User: The target is an Hpt domain-containing protein from a Leptospiraceae bacterium.

Target sequence: MGDLTSIIDPVKMEELRKLGGDTNEFLLELLNNYQSRFAELITEIEGHHNAGNLDGLRRSVHSLKGATVSLGLLNISRIIKDLDAEVKQANVDNVETSIKAMRDLEPELLELIAALQ

Starting nanobody, numbered sequentially like the target: EVQLVESGGGLVQTGGSLRLSCTASGSFDRNYYMGWYRQVPGTQYELVAGISTSGKTNYEDSVKGRFTISRDNAKNTLYLQMNSLKPEDTGMYYCAGVDVYLLQFSWGQGTQVTVSS

Predicted structure:
């Protein structure tokens, strides 16, 4: 088994497995749905930023943070937590950089999903 | 965010039956995984029964054949039929719901089940 502890918090992973009855089935359902939600929310974040829509930006960033943290995804959480705090203070300087950094992490999300099959 | 309220707990003799209900303040849509969890004070909670978005059920081994989970999406209500109750079934029973797409988790406040010998 690959070292998944750099991708997902092992305590959170075990909690999620227990919620589904100690199999990977429920966790995999959540991660597969997160992959789709991640793509949608990144597109929303980008669109709101480009339109100068601060309220929409705050909502979409907060939604992505909530989903990401709930699943214990370590590297994406680090980025989205910082971005959430910044946009709350109307600081949009790092939105594009944050989007790119999060997109660059999608391969490790796919690696995690594959390892749990 | 869905608010969950449990009911139907109480005191029952060994061999008896109870039916727990969990009513949601918002609509259950097809994205909800729902479950019943139980805890004896001072211990970890455990999954008792879960029902997936597609209606697939999952049971903890010690309740199989005695407990039945079901849901009525039109009434926004989750049920747990508990038959052949034993003293070891005593505990606080919680309803939980997970919007598996938005990745939002909701828990009820619990209802007490006490099974006397």
């Amino acid at each position: 088994m690959g070292d998944l502890t750099s991708i997902i918090d092992p305590v959170k992973m075990e909690e999620l497995r227990k919620l589904g009855g100690d199999t990977n089935e429920f966790l995999l359902e959540l991660l597969n749905n997160y992959q789709s939600r991640f793509a949608e929310l990144i597109t929303e974040i980008e669109g709101h930023h480009n339109a100068g829509n601060l309220d929409g930006l705050r909502r979409s960033v907060h939604s992505l943070k909530g989903a990401t943290v709930s699943l214990g995804l370590l590297n994406i959480s680090r980025i989205i937590k910082d971005l959430d705090a910044e946009v709350k203070q109307a600081n949009v300087d790092n939105v594009e950089t944050s989007i790119k950094a999060m997109r660059d992490l999608e391969p490790e999300l796919l690696e995690l999903i594959a390892a749990l099959q | 965010e869905v608010q969950l309220v449990e009911s139907g707990g109480g005191l029952v003799q060994t061999g008896g039956s109870l039916r727990l209900s969990c009513t949601a303040s918002g609509s259950f849509d097809r994205n909800y995984y729902m479950g019943w969890y139980r805890q004896v004070p001072g211990t970890q909670y455990e999954l008792v029964a879960g029902i997936s978005t597609s209606g697939k059920t999952n049971y903890e081994d010690s309740v199989k054949g005695r407990f039945t989970i079901s849901r009525d999406n039109a009434k926004n209500t989750l049920y747990l039929q508990m038959n052949s109750l034993k003293p070891e079934d005593t505990g606080m029973y919680y309803c939980a719901g997970v919007d598996v797409y938005l990745l939002q988790f909701s828990w009820g406040q619990g209802t007490q089940v006490t099974v006397s010998s």

Every structure and binding effect here is computed, not measured.

Binder F105, in CDR3, rests against target L16 and S70. After F105Y, does predicted binding go down?

Expert: Yes, it goes down, so the starting design remains the parent. Y105 lies against target L19 instead. The added hydroxyl probably suits this largely nonpolar patch poorly.

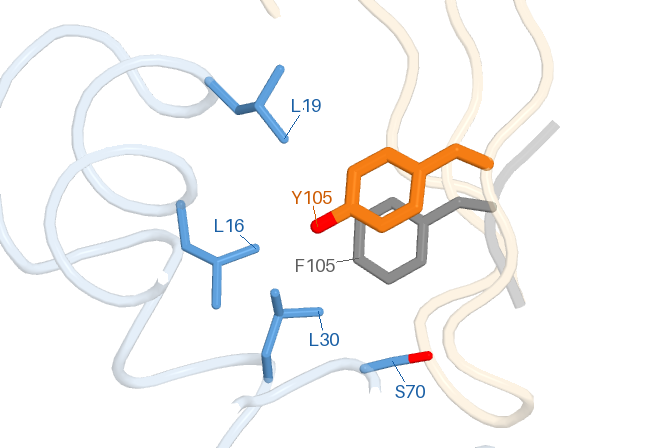
F105Y beside target L16, L19, L30 and S70, with the old side chain gray, the new one orange and the target's residues blue. Here and below, any dashes link polar atoms that lie close in one sampled model; the text goes by what most predictions agree on, which may be fewer bonds.

User: In CDR3, V100 contacts target F26, E29 and L30 and makes a backbone hydrogen bond to N33, while Y101 hydrogen-bonds to target E40. How does V100F with Y101R compare with the parent?

Expert: It is predicted to underperform the parent. F100 covers the same residues but loses the hydrogen bond, and R101 trades target E40 for a backbone hydrogen bond to R37. Placing two arginines together may be costly, but neither replacement is isolated.

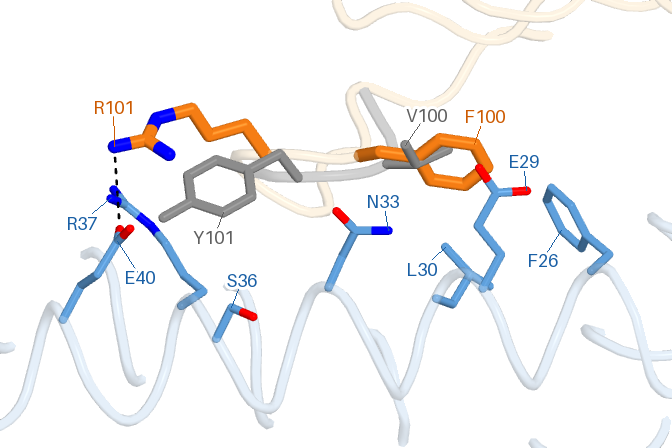
V100F and Y101R near target F26, E29, L30, N33, R37 and E40.

User: Y33 in CDR1 lies against target F26, and N58 in CDR2 grazes target G20 and G21. Does Y33I with N58F improve or worsen binding?

Expert: It greatly worsens predicted binding, and the model cannot place the binder reliably. Losing the aromatic partner of target F26 is a plausible cause, though the bulky F58 could contribute.

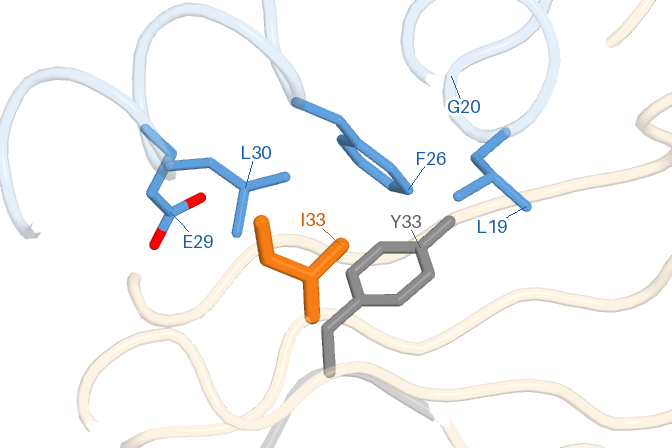
Y33I near target L19, G20 and F26.

User: N58 skims those two glycines, and L103 in CDR3 sits against target L30, Y34 and A67. If N58K and L103I were made, would binding suffer?

Expert: No, predicted binding improves, and this variant becomes the parent. K58 hydrogen-bonds to the backbone of target G20, while I103 keeps L30 and A67 and exchanges Y34 for L71. Lysine's reach and isoleucine's branched shape may both help, but their effects cannot be separated.

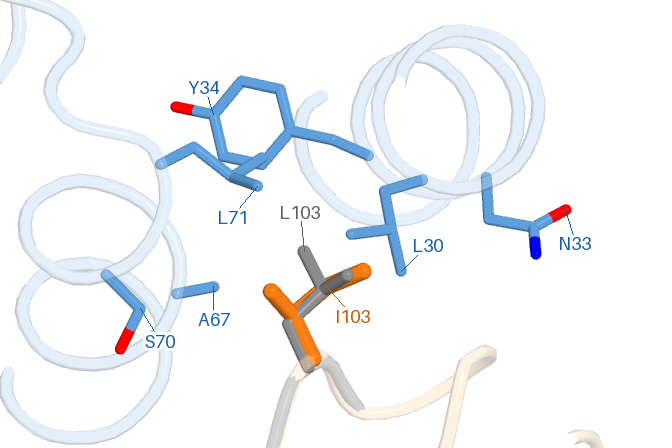
L103I among target L30, Y34, A67 and L71.

User: Besides those K58 and I103 contacts, binder V98 touches target F26 and binder L102 touches target R37. After K58S, V98I, L102Y and I103T, does binding fall?

Expert: Yes, it is predicted to fall steeply, with no dependable binding arrangement. Serine may be too short to reach target G20, and threonine brings a hydroxyl into a nonpolar site, but any of the four could be responsible.

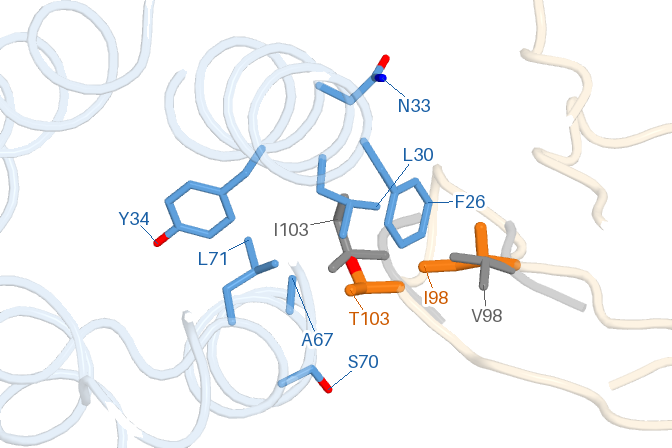
I103T and V98I near target F26, L30, A67 and L71.

User: How does L102G alone, removing the side chain that leans on target R37, compare with the parent?

Expert: It is expected to do far worse, and the binder's position becomes uncertain. That seems a lot for one lost contact, so glycine may also loosen the CDR3 loop that presents F100's position, I103 and F105 to the target.

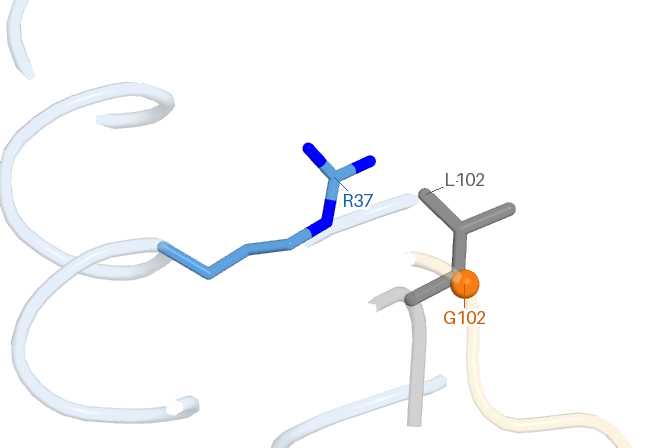
L102G near target R37, with the variant laid onto the parent's pose.

User: In this parent, V100 touches target L30 and makes a backbone hydrogen bond to N33. Does V100F by itself improve or worsen binding?

Expert: It improves predicted binding and is carried forward. F100 spreads across target F26, E29 and L30. Binder Y101 gains a hydrogen bond to target R37, and I103 moves off target L30 onto N33 and Y34. The ring probably covers this helix face more fully than valine. The earlier loss with V100F may therefore reflect Y101R or the different parent.

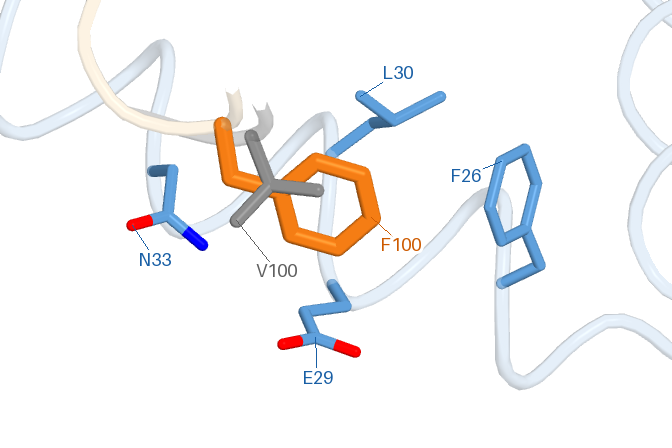
V100F against target F26, E29, L30 and N33.

User: Binder Y33 contacts target F26, Y101 hydrogen-bonds to target R37 and E40, L102 brushes target R37 and A67, and F105 contacts target L16, L19, L30 and S70. Would binding suffer with Y33S, Y101V, L102F and F105W?

Expert: Yes, severely, according to the prediction. S33, V101 and F102 make only glancing contacts, W105 sits against target L19 and F26, and I103 leaves target N33 and Y34. New contacts form elsewhere, but apparently cannot make up for the disturbed aromatic and aliphatic packing.

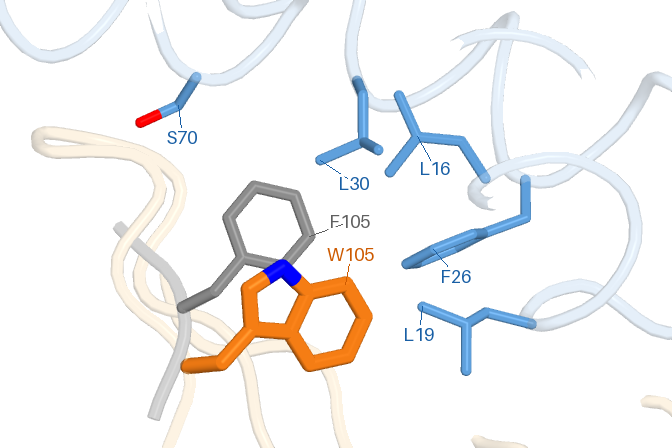
F105W near target L16, L19, F26, L30 and S70.

User: Binder Y33 and F100 both meet target F26, Y101 meets target R37 and E40, and F105 meets the target's leucines. After Y33R, F100L, Y101N and F105S, does binding drop?

Expert: Yes, the predicted drop is large, and no credible complex emerges. Four aromatic rings go at once, probably stripping away much of the nonpolar surface that meets the target.

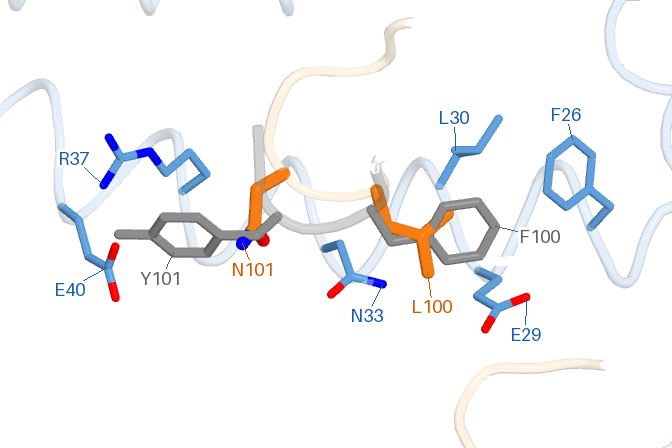
F100L and Y101N near target F26, E29, L30, R37 and E40.

User: How does Y101F with F105M compare with the parent, where Y101 bonds to target R37 and E40, and F105 spans target L16, L19, L30 and S70?

Expert: It is predicted to fall far short. F101 still lies against target R37 but has no hydroxyl for hydrogen bonding, and M105 keeps only target L16. Flexible methionine probably fills that patch less well than a flat ring, though both replacements may matter.

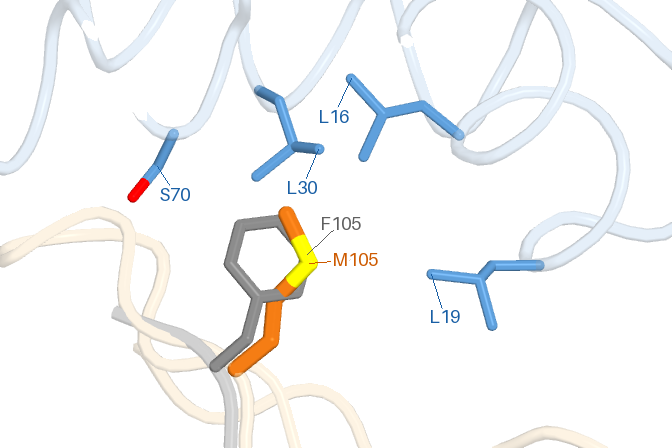
F105M beside target L16, L19, L30 and S70.

User: Does Y33V alone, at the binder position facing target F26, improve or worsen binding?

Expert: It worsens predicted binding substantially. V33 still reaches target F26, and binder F105 now touches it too, so the contact partners alone do not explain the loss. A small branched side chain probably cannot supply the broad face of an aromatic ring.

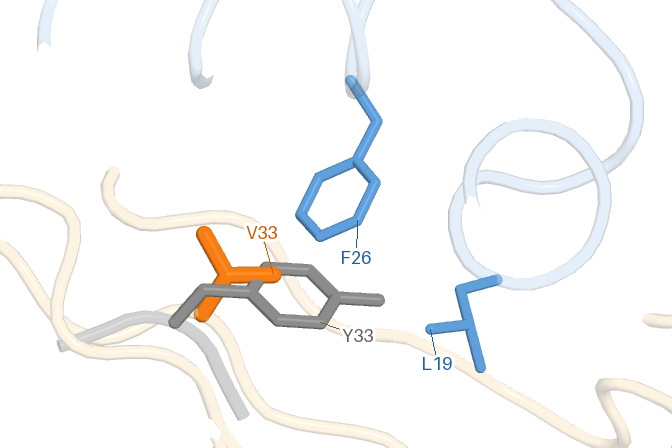
Y33V near target L19 and F26.

User: Binder R30 and Q104 have no consistent target contact, Y33 meets target F26, and Y101 bonds to target R37 and E40. If R30S, Y33W, Y101K and Q104E were made, would binding suffer?

Expert: No, it is predicted to hold about steady, and the parent stays. W33 keeps the contact with target F26, S30 and E104 remain uninvolved, and K101 only grazes target R37. The hydrogen bonds of Y101 thus seem dispensable, at least in this combination.

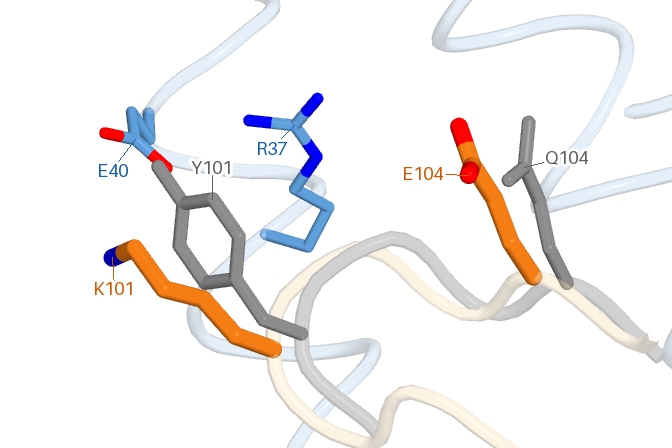
Y101K and Q104E, with target R37 and E40.

User: F100 covers target F26, E29 and L30; L102 brushes target R37 and A67; I103 contacts target N33, Y34, A67 and L71; and F105 sits on the leucine patch. After F100L, L102F, I103V and F105M, does binding decline?

Expert: Yes, sharply in the prediction. L100 loses target F26, F102 moves to target S63, V103 shifts toward target S70, and M105 keeps only target L19. All four remain hydrophobic, which suggests that shape matters as well as greasiness.

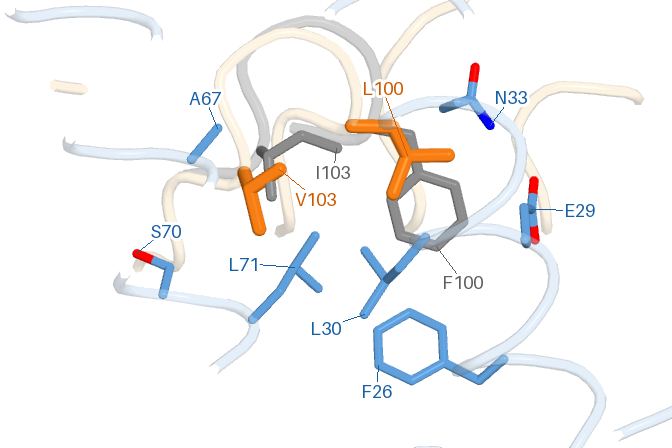
I103V and F100L near target F26, E29, L30, A67, S70 and L71.

User: Binder N31, in CDR1, makes no lasting contact with the target. How does N31L compare with the parent?

Expert: It is predicted to perform far worse. L31 has no lasting contact either, yet Y101 loses its hydrogen bond to target E40 and I103 loses target N33. Direct contacts offer no explanation; the asparagine may help shape the binding loops.

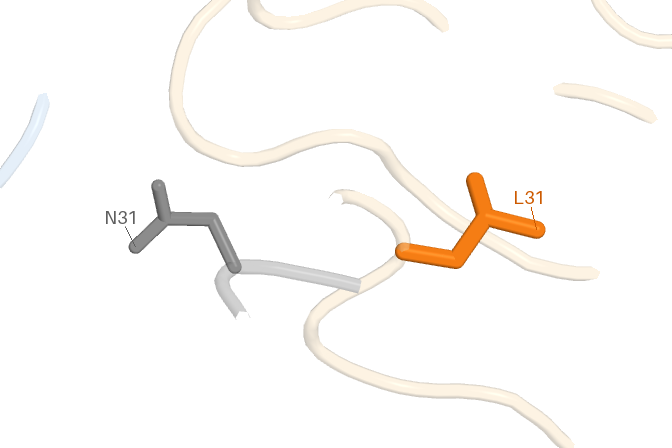
N31L, with the parent laid onto the new pose and no target residue close enough to draw.

User: Binder D29 has no steady partner, Y33 faces target F26, I103 lies by target A67 and L71, and F105 covers the leucine patch. Do D29S, Y33R, I103V and F105E together improve or worsen binding?

Expert: They worsen predicted binding greatly, leaving the binder without a reliable placement. R33 and E105 put charges where rings meet nonpolar surface, a likely cause that this variant does not isolate.

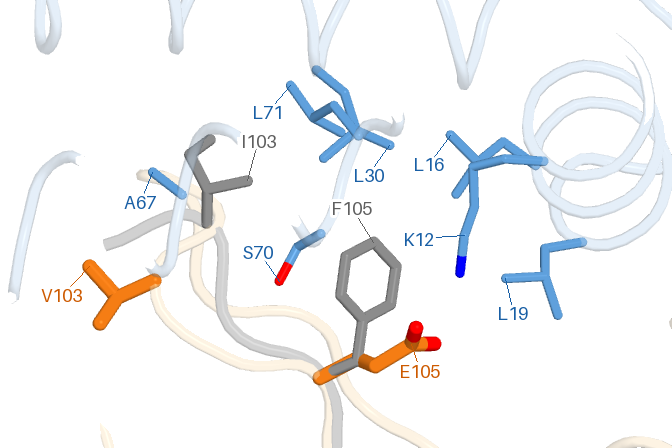
I103V and F105E near target L16, L19, L30, A67 and L71, with the variant laid onto the parent's pose.

User: F100 lies across target F26, E29 and L30, and Y101 bonds to target R37 and E40. Would binding suffer with F100A and Y101Q?

Expert: Yes, the model expects a heavy loss. A100 makes only a backbone hydrogen bond to target N33, and Q101 just skims target N33 and R37, although I103 regains target L30. Since position 101 can tolerate lysine, the missing ring at 100 is the likelier cause.

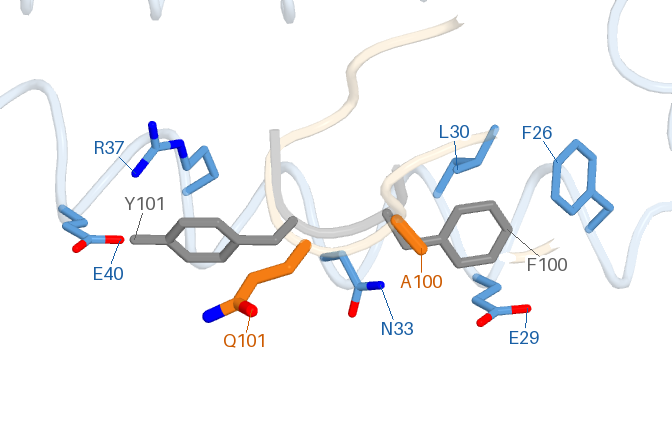
F100A and Y101Q near target F26, E29, L30, N33, R37 and E40.

User: Binder Y33 and F100 share target F26, while I103 and F105 sit by target A67 and L19 respectively. After Y33W, F100L, I103S and F105E, does binding go down?

Expert: Yes, predicted binding goes far down, and the binder shifts position. W33 stays on target F26, but L100 has no steady contact, S103 and E105 hardly reach the target, and Y101 loses target E40. Shrinking CDR3's hydrophobic side chains or making them polar probably removes its grip.

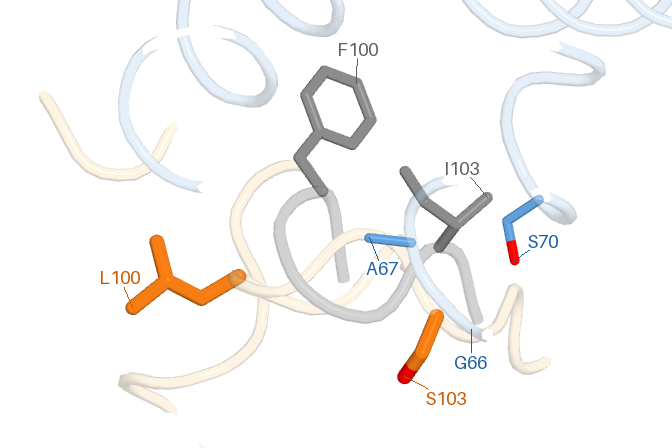
I103S and F100L, with target G66, A67 and S70 and the parent laid onto the new pose.

User: How does Y33W alone, replacing the ring against target F26, compare with the parent?

Expert: It is predicted to roughly match the parent, which stays. W33 rests on target F26, and K58 gains a hydrogen bond to target T23 without evident benefit. Set beside Y33V, this suggests that the position needs a large ring and accepts either of these two.

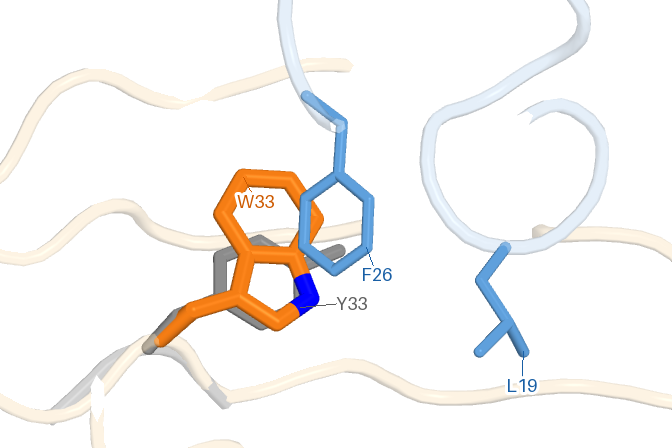
Y33W near target L19 and F26.

User: Binder Y32 has no regular target contact, Y33 meets target F26, T53 in CDR2 grazes target E29, and Y101 bonds to target R37 and E40. Do Y32N, Y33W, T53S and Y101K together improve or worsen binding?

Expert: They improve predicted binding, and all four are kept. W33 stays on target F26, K101 lightly touches target R37, and N32 and S53 make no steady contact. These contacts do not explain the gain. Y33W and Y101K were both in an earlier neutral variant, so Y32N or T53S may help indirectly, but neither is isolated.

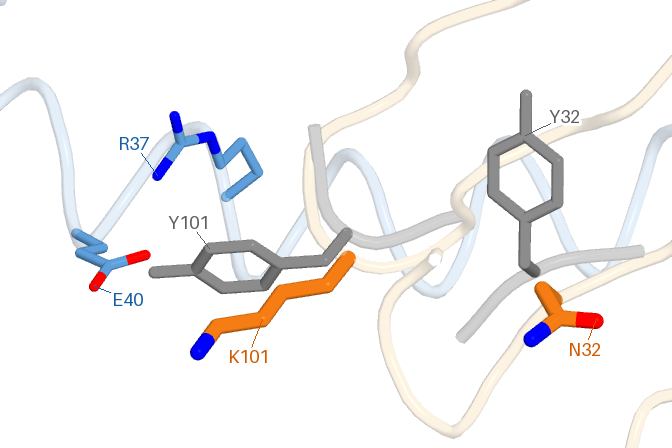
Y101K and Y32N, with target R37 and E40.

User: Which design is best overall, and what does this target want from a binder?

Expert: That last variant, which is predicted to bind far better than the start, with a confidently modelled interface. It carries Y32N, Y33W, T53S, N58K, V100F, Y101K and L103I.

Final sequence: EVQLVESGGGLVQTGGSLRLSCTASGSFDRNNWMGWYRQVPGTQYELVAGISSSGKTKYEDSVKGRFTISRDNAKNTLYLQMNSLKPEDTGMYYCAGVDFKLIQFSWGQGTQVTVSS

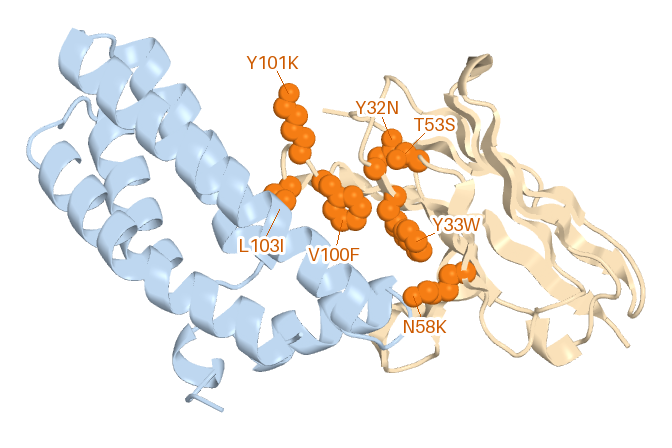
The final complex, with the target pale blue, the binder pale orange and the side chains that differ from the start as orange spheres.

The predictions favor close hydrophobic packing on the target's helices. Target F26 is met by binder V98, F100 and a large aromatic residue at 33, either tyrosine or tryptophan. F100 also covers target E29, L30 and N33. Isoleucine at 103 fits against target N33, Y34, A67 and L71, and phenylalanine at 105 covers target L16, L19, L30, S70 and L71. Framework residues Y37 and W107 of the binder also press on target L19.

Around this core, the predictions favor polar side chains that can hydrogen-bond: binder K58 to the backbone of target G20, and binder N31, which reaches target N33 in the final model. Position 101 accepts tyrosine or lysine.

They disfavor valine at binder position 33, tyrosine at 105, glycine at 102 and leucine at 31, each costly alone. Small, polar or charged residues at 33, 100, 103 and 105 also look best avoided, although that evidence comes mostly from combined replacements.